# Designing a minibinder against a bacterial histidine phosphatase

The target is a histidine phosphatase family protein from Eubacteriales, possibly a single domain of it.

Target sequence: MKIRLFLIRHGKTKENEENRYIGSTDSGLSEGGAEEIRRNVQQDIYPQNPDIVFSSPLKRCLDTAGIIFPSRDIVVLSELKEIDFGIFEGKNHSELDGLKSYQKWIDSGGKTTIPEGESIRAFTKRTLEGIRHLEDCCNRQFEARGKSSREEIDAALICHGGTIMALRSALEKGDYFDYMTENGACHMVEL

The starting binder is a helical protein of 63 residues: MKMTNKEMLELFKKFIDENGEKIKGMTFKEIAKLMLEYIEKSGFEKNKERVLRYFKVLYWLKM

The two are predicted to dock like this:
């Protein structure tokens, strides 16, 4: 059984529009963000009928899932919520400029632990645990459907910029920041 | 002497102003290569990797 995982970054929030860090803060989509997702649906950039739909528990992801897959059951995986930015939450670069922990975080390439937040290493470990649970769900779905001629499960995951960076850098053995993905974009990986 | 954060931010803004159309459709790996070339041409080669990390963070927030 092969899993084709369609990674979908949630639409824009107000924080995204203002270039502010947002991780654990549970904001929903902005009006413009929701409109962009609706436009993307009309442009057919998302998988039409995935076998199973997963989401982060955060409102911006659930809002996005509700627009893309309005009649589908959503499997929520709490391990797939965004990196916790701790004291950086809600702040833009200028507001953090001069803060020593922010400078250390940038200089390390994101490797230091954010005060009251998560390191990229801890976040990546948690993300990979969530992906294993996602794989278990996909395996159960595959077994339940009676062994069709298809050897594949198509899964959609509505998630975050950090989630996609963590997963793809681990799979492709690349640098975390090389896998930046725009709000509302969709990228397929094989597991 | 290394660039200040303010100087790196201004260089980043110039990079975006000058290359905004060119980077449309590029992967981030391709954009990062262009960022490094831009930093090298600015005359701050000694600090290039540090400046590149700063550029990557700013670009990520912009996305």
């Amino acid at each position: 059984m092969k899993i084709r995982l369609f990674l979908i970054r949630h639409g824009k929030t107000k924080e995204n529009e203002e270039n502010r860090y947002i991780g654990s803060t549970d904001s929903g989509l902005s009006e413009g963000g929701a409109e962009e997702i609706r436009r993307n649906v009309q442009q057919d950039i998302y998988p039409q009928n995935p076998d199973i739909v997963f989401s982060s528990p955060l409102k911006r992801c659930l809002d996005t899932a509700g627009i893309i897959f309005p009649s589908r059951d959503i499997v929520v995986l709490s391990e797939l919520k965004e990196i916790d930015f701790g004291i950086f939450e809600g702040k833009n670069h200028s507001e953090l400029d001069g803060l020593k922990s922010y400078q250390k975080w940038i200089d390390s390439g994101g490797k230091t632990t954010i005060p009251e937040g998560e390191s990229i290493r801890a976040f990546t470990k948690r993300t990979l645990e969530g992906i294993r649970h996602l794989e278990d769900c996909c395996n159960r779905q595959f077994e339940a459907r009676g062994k069709s001629s298809r050897e594949e499960i198509d899964a959609a995951l509505i998630c975050h910029g950090g989630t996609i960076m963590a997963l793809r850098s681990a799979l492709e053995k690349g640098d975390y920041f090389d896998y930046m993905t725009e709000n509302g974009a969709c990228h397929m990986v094989e597991l | 002497m290394k660039m200040t954060n303010k100087e790196m931010l201004e260089l980043f803004k110039k990079f975006i102003d000058e290359n905004g159309e060119k980077i449309k459709g590029m992967t981030f790996k391709e954009i990062a290569k262009l960022m490094l070339e831009y930093i090298e041409k600015s005359g701050f080669e000694k600090n290039k990797e540090r400046v590149l990390r700063y550029f990557k963070v700013l670009y990520w927030l912009k996305m």

The site combines aromatic and greasy target residues, including Tyr21, Trp105, Ile106, Phe177 and Met180, with polar ones such as His93, Asp97 and Asp178. The binder meets it mainly through its third helix.

Every effect described here comes from a computed assessment of a predicted interface, so neither structures nor outcomes are measured. Each design is built from, and compared with, the best so far, called the reference. Mutations are always in the binder.

1. What happens on changing tryptophan 60 to leucine, in the third helix? Predicted affinity rises. The tryptophan lies against the target's Tyr21, Phe85, Met165 and Met180, while leucine keeps only the methionines. The backbone of binder Met63 also gains a hydrogen bond to target Arg9, so the smaller side chain may let the binder's tail settle better. This design becomes the reference.

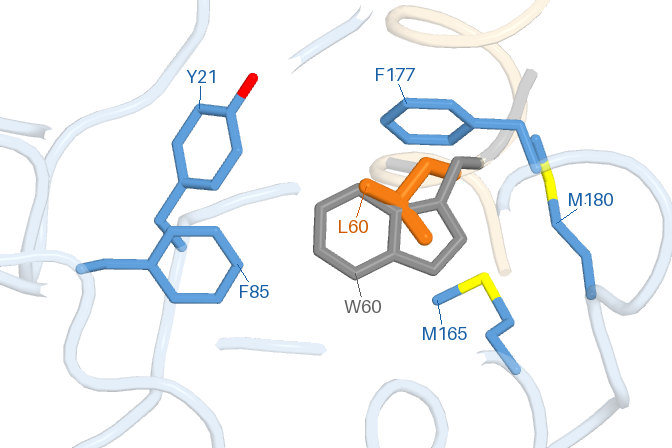
Tryptophan 60 to leucine near target Tyr21, Phe85, Met165 and Met180, with the old side chain gray, the new one orange and target residues blue. In every panel, a dashed line is a polar contact in that particular model; some don't hold up in repeat predictions, and the text doesn't count them.

2. How do phenylalanine 28 to tyrosine, tyrosine 54 to arginine and leucine 61 to methionine fare together? The design scores far below the reference. No reliable binding arrangement emerges. The original residues touch separate target patches: Phe28 near Met180, Tyr54 at His93 and Ile106, and Leu61 around Tyr21. Any of the mutations could be responsible.

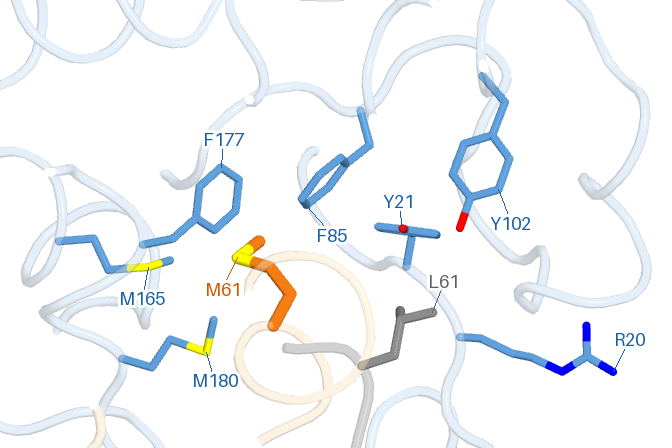
Leucine 61 to methionine, overlaid on the reference's pose near target Arg20, Tyr21 and Phe85.

3. What about leucine 61 to phenylalanine alone? It is predicted to destabilize the complex severely. Leucine nestles among the target's Asn19, Arg20, Tyr21 and His93, whereas the variant cannot be placed with confidence. A rigid aromatic ring is plausibly too bulky for this spot.

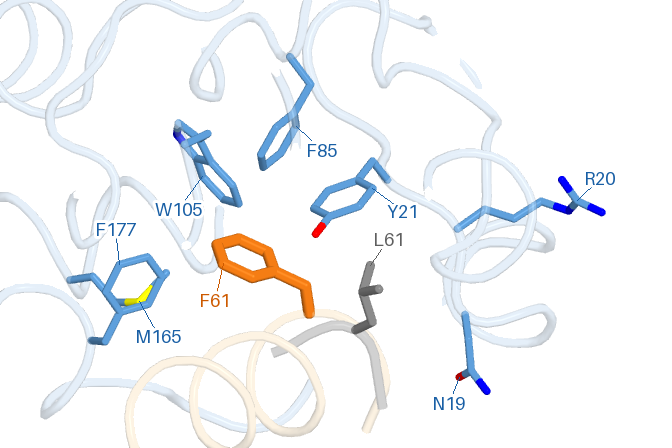
Leucine 61 to phenylalanine, overlaid on the reference's pose near target Asn19, Arg20 and Tyr21.

4. Does alanine 32 to lysine, in the second helix, make a difference? It is expected to enhance affinity. Alanine has no consistent contact with the target, but the long, positively charged lysine forms a salt bridge with target Asp178. Elsewhere, binder Arg53 meets target Gly109, and binder Phe28 leaves target Phe177. The lysine is carried forward.

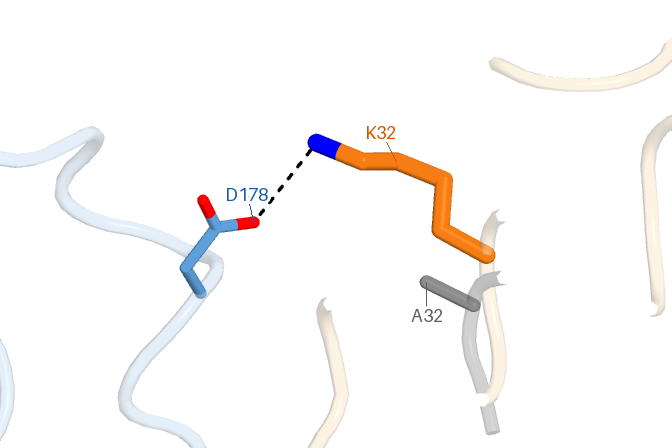
Alanine 32 to lysine beside target Asp178.

5. What follows from valine 57 to glycine, leucine 58 to glutamate and leucine 60 to asparagine? Predicted affinity falls sharply. The original side chains cover the target's Trp105 and Ile106, its His93, and its Met165, Phe177 and Met180, respectively. The variant has no dependable placement, probably because so much of the helix's hydrophobic face disappears at once.

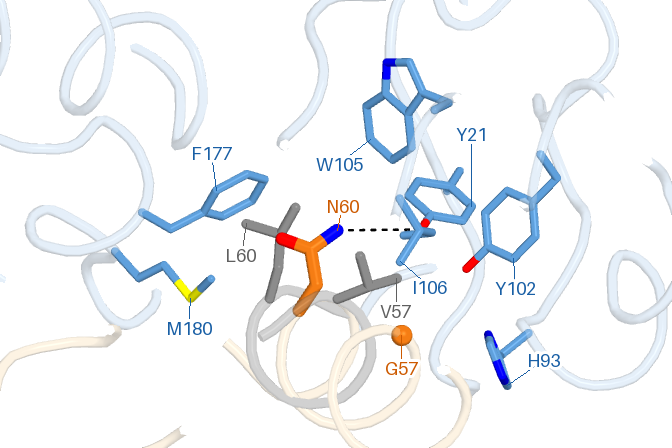
Leucine 60 to asparagine and valine 57 to glycine near target Trp105, Ile106, Phe177 and Met180.

6. Where do lysine 29 to threonine, tyrosine 54 to phenylalanine and leucine 61 to isoleucine lead? Predicted affinity decreases. Position 29 loses a faint contact with target Asp178. Phe54 stays against the target's His93 and Ile106 but lacks the hydroxyl that hydrogen-bonds to His93. Ile61 keeps target Asn19 and Tyr21 while losing Arg20 and His93. The separate costs are unknown.

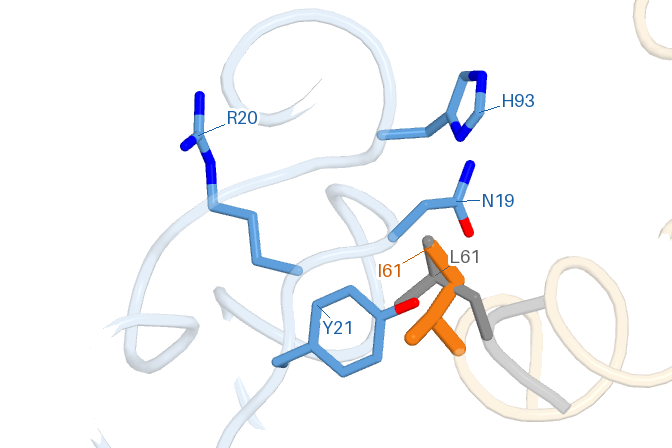
Leucine 61 to isoleucine among target Asn19, Arg20, Tyr21 and His93.

7. What does lysine 32 to glutamine do? It is expected to reduce affinity. Glutamine is long and polar but neutral, and the salt bridge to target Asp178 gives way to a glancing contact. Together with the alanine comparison, this suggests that charge is what matters here.

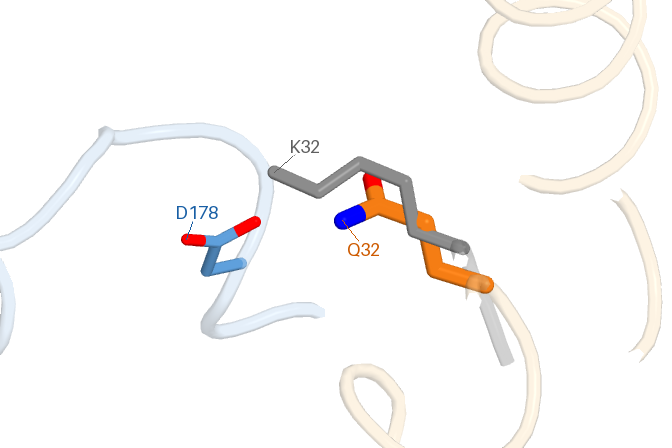
Lysine 32 to glutamine beside target Asp178.

8. How does the binder respond to asparagine 5 to serine, leucine 61 to phenylalanine and lysine 62 to tyrosine? It scores far below the reference. In the first helix, the shorter serine loses asparagine's hydrogen bonds to target Asp97 and Gln103. Phe61 gives up target Arg20 and Tyr21, while position 62 still only grazes target Asn19. Phe61 is a likely contributor, given its result alone.

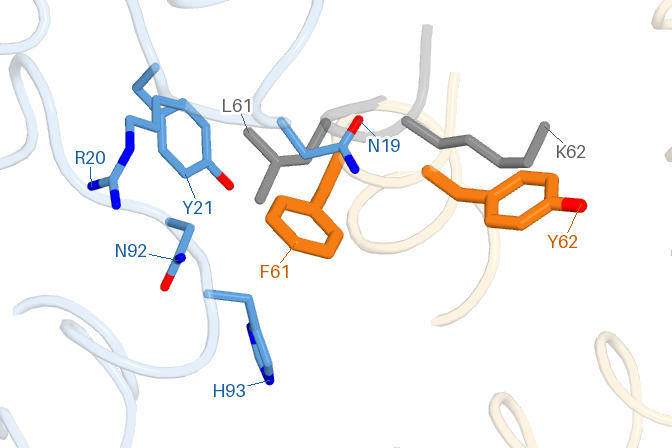
Leucine 61 to phenylalanine and lysine 62 to tyrosine near target Asn19, Arg20, Tyr21 and His93.

9. Does lysine 62 to methionine matter? Predicted affinity is essentially unchanged. Both side chains merely brush target Asn19, so the charge seems dispensable. A new hydrogen bond from binder Lys56 to the backbone of target Gly109 brings no clear benefit, and the reference stays.

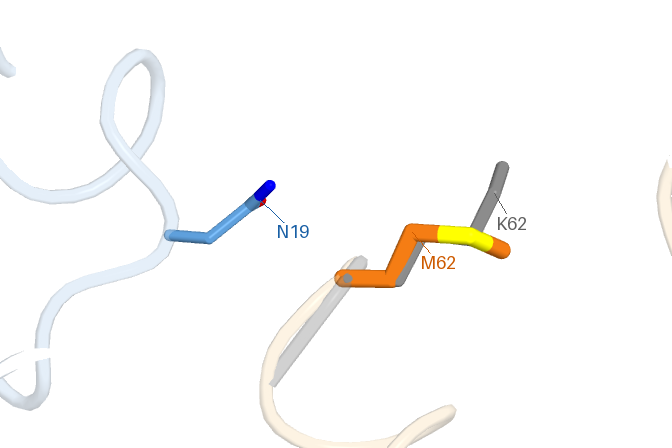
Lysine 62 to methionine beside target Asn19.

10. And lysine 62 to arginine? This design scores level with the reference. Arginine keeps the charge and the marginal contact with target Asn19, although binder Leu60 slips away from target Met165. Position 62 appears to lie at the interface's edge.

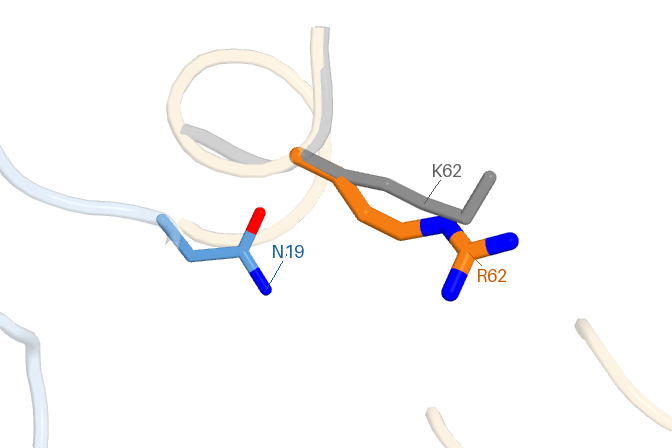
Lysine 62 to arginine beside target Asn19.

11. What comes of valine 57 to isoleucine? Predicted affinity holds steady. Both are branched and hydrophobic, and both rest against the target's Trp105 and Ile106. The extra carbon seems to fit without adding anything, so valine remains.

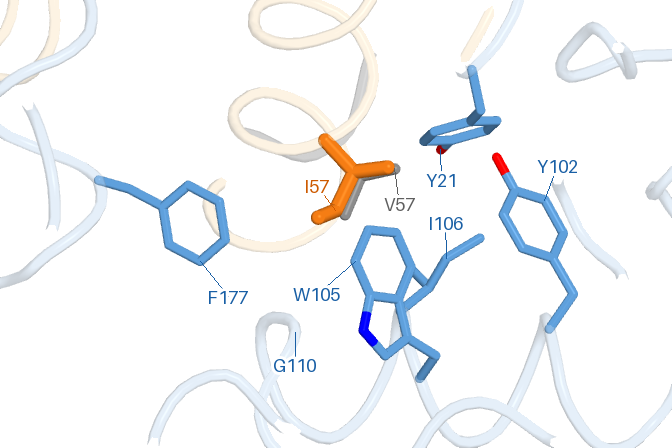
Valine 57 to isoleucine near target Trp105, Ile106 and Phe177.

12. What is the effect of phenylalanine 28 to valine, in the second helix? The mutation is predicted to destabilize the complex. Both residues touch the target's Asp178 and Met180, so the contacts alone do not explain it. The broad ring may cover that surface better, or support the binder's own fold.

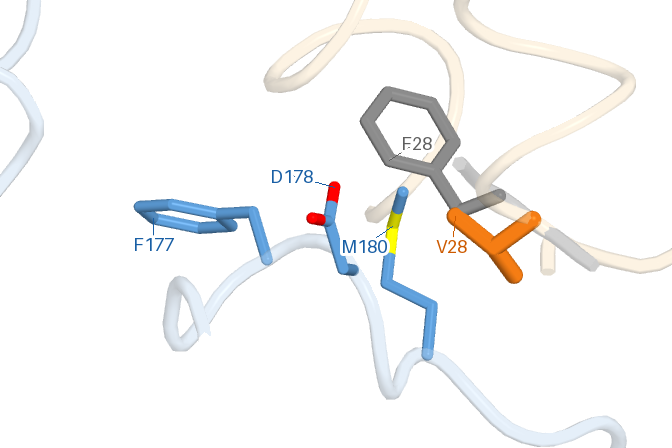
Phenylalanine 28 to valine near target Phe177, Asp178 and Met180.

13. How does arginine 53 to glutamine compare? It scores about the same as the reference. Glutamine stays against target Gly109 but loses arginine's hydrogen bond to the backbone of target Asp107. Binder Lys56 gains one to the Gly109 backbone, perhaps compensating. Arginine is retained.

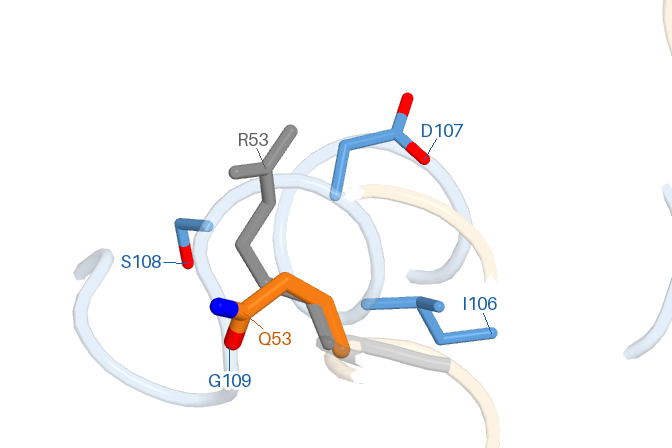
Arginine 53 to glutamine near target Asp107 and Gly109.

14. What happens with leucine 9 to lysine, lysine 29 to proline and leucine 61 to proline? Predicted affinity increases. Leu9 has no lasting target contact, whereas Lys9 forms a salt bridge with target Asp97. Pro29 drops a faint contact with target Asp178, and the compact Pro61 keeps target Asn19, Tyr21 and His93 but not Arg20. Binder Lys56 gains a salt bridge to Asp178, Asn5 trades target Gln103 for Asp107, and Tyr54 leaves His93. No mutation can be credited alone, and all three enter the reference.

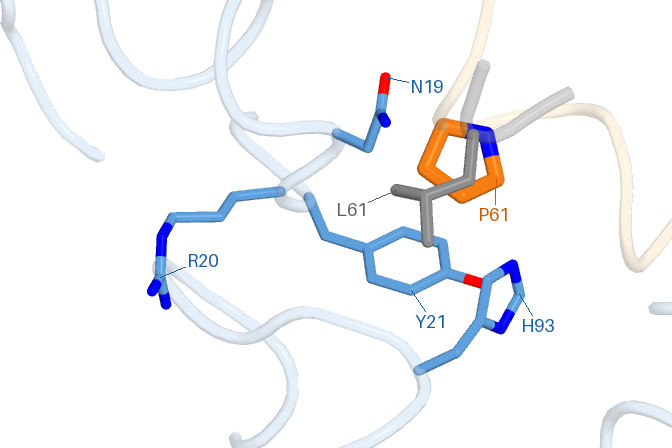
Leucine 61 to proline among target Asn19, Arg20, Tyr21 and His93.

15. What about phenylalanine 28 to tyrosine, arginine 53 to threonine and proline 61 to lysine? Predicted affinity drops steeply. Tyr28 and Lys61 add hydrogen bonds to the target backbone at Phe177 and Arg20, respectively. However, position 61 loses target Asn19 and His93, Thr53 scarcely reaches target Gly109, and binder Met63 loses its bond to target Arg9. The new bonds apparently cannot offset the disturbed fit.

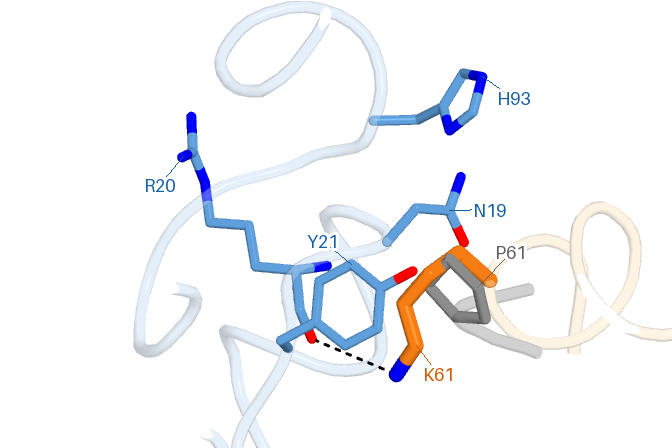
Proline 61 to lysine among target Asn19, Arg20, Tyr21 and His93.

16. What does tyrosine 54 to lysine bring? It is expected to reduce affinity greatly. Lysine keeps the contact with target Ile106 and adds a salt bridge to target Asp107, but binder Asn5 loses its hydrogen bond to that aspartate, and binder Leu60 loses target Phe177. A flexible, charged chain is probably a poor substitute for a ring against Ile106.

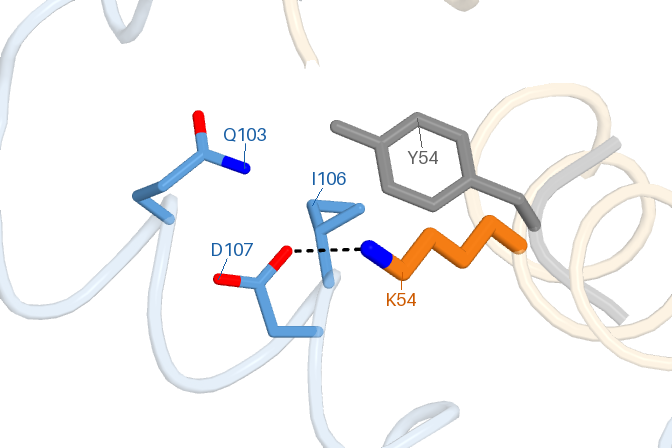
Tyrosine 54 to lysine near target Gln103, Ile106 and Asp107.

17. How do lysine 9 to glutamine, valine 57 to tryptophan and lysine 62 to glutamine fare? They are predicted to destabilize the complex heavily. The model finds no convincing arrangement. Gln9 lacks the charge that pairs with target Asp97, and tryptophan may overfill valine's space among target Trp105, Ile106, Gly109 and Phe177. Position 62, tolerant earlier, is a less likely cause.

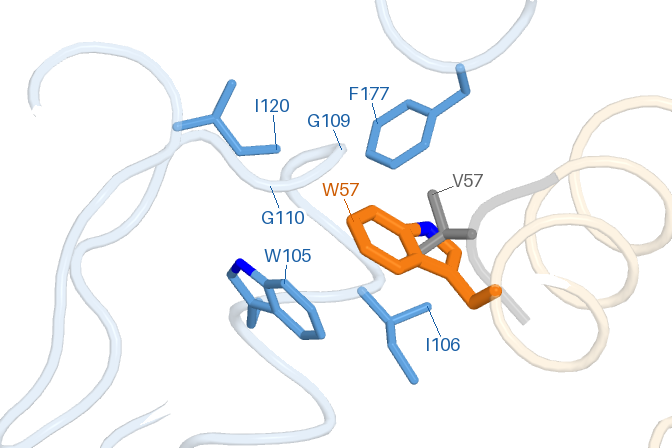
Valine 57 to tryptophan near target Trp105, Ile106, Gly109 and Phe177.

18. What results from lysine 9 to histidine, threonine 27 to asparagine and valine 57 to lysine? The design scores far below the reference. Its position on the target is uncertain. Thr27, in a loop, only skims target Glu182, so likelier causes are the mostly neutral histidine facing target Asp97 and a charge entering valine's hydrophobic niche. These effects cannot be separated.

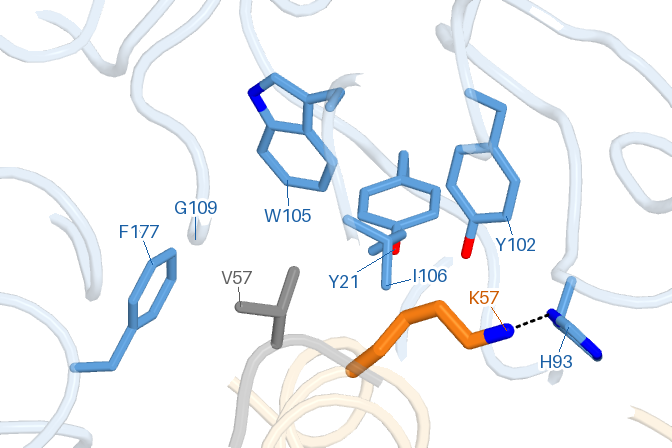
Valine 57 to lysine near target Trp105, Ile106 and Phe177.

The best overall is design 14, which scores far above the starting binder and has a confidently predicted interface. It differs from the start at Lys9, Pro29, Lys32, Leu60 and Pro61.

Final sequence: MKMTNKEMKELFKKFIDENGEKIKGMTFPEIKKLMLEYIEKSGFEKNKERVLRYFKVLYLPKM

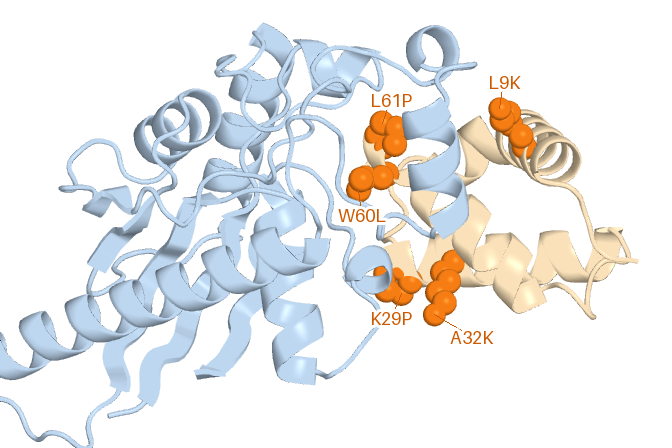
The final complex, with the target pale blue, the binder pale orange and side chains that differ from the start as orange spheres.

For this target, the predictions favor a hydrophobic third-helix face with modestly sized side chains at its center. That means valine or isoleucine at binder position 57 against target Trp105 and Ile106, leucine rather than tryptophan at 60 against target Met165 and Met180, and proline or leucine at 61 beside target Tyr21. Binder Leu58 and Met63 extend this surface, and aromatic rings are favored on its flanks, at Phe28 and Tyr54.

Around that core, the predictions favor lysines facing the target's aspartates. The clearest case is binder Lys32 with Asp178. Lys9 with Asp97 is tested only alongside other mutations, and Lys56 with Asp175 and Asp178 is never varied. Position 62 tolerates methionine or arginine, and position 53 tolerates glutamine.

The predictions argue against phenylalanine at 61, lysine at 54, valine at 28 and a neutral residue at 32. Glycine, tryptophan and lysine at 57 also look risky, though they appear only in combinations. A new hydrogen bond or salt bridge is not favored when it comes at the expense of the hydrophobic fit.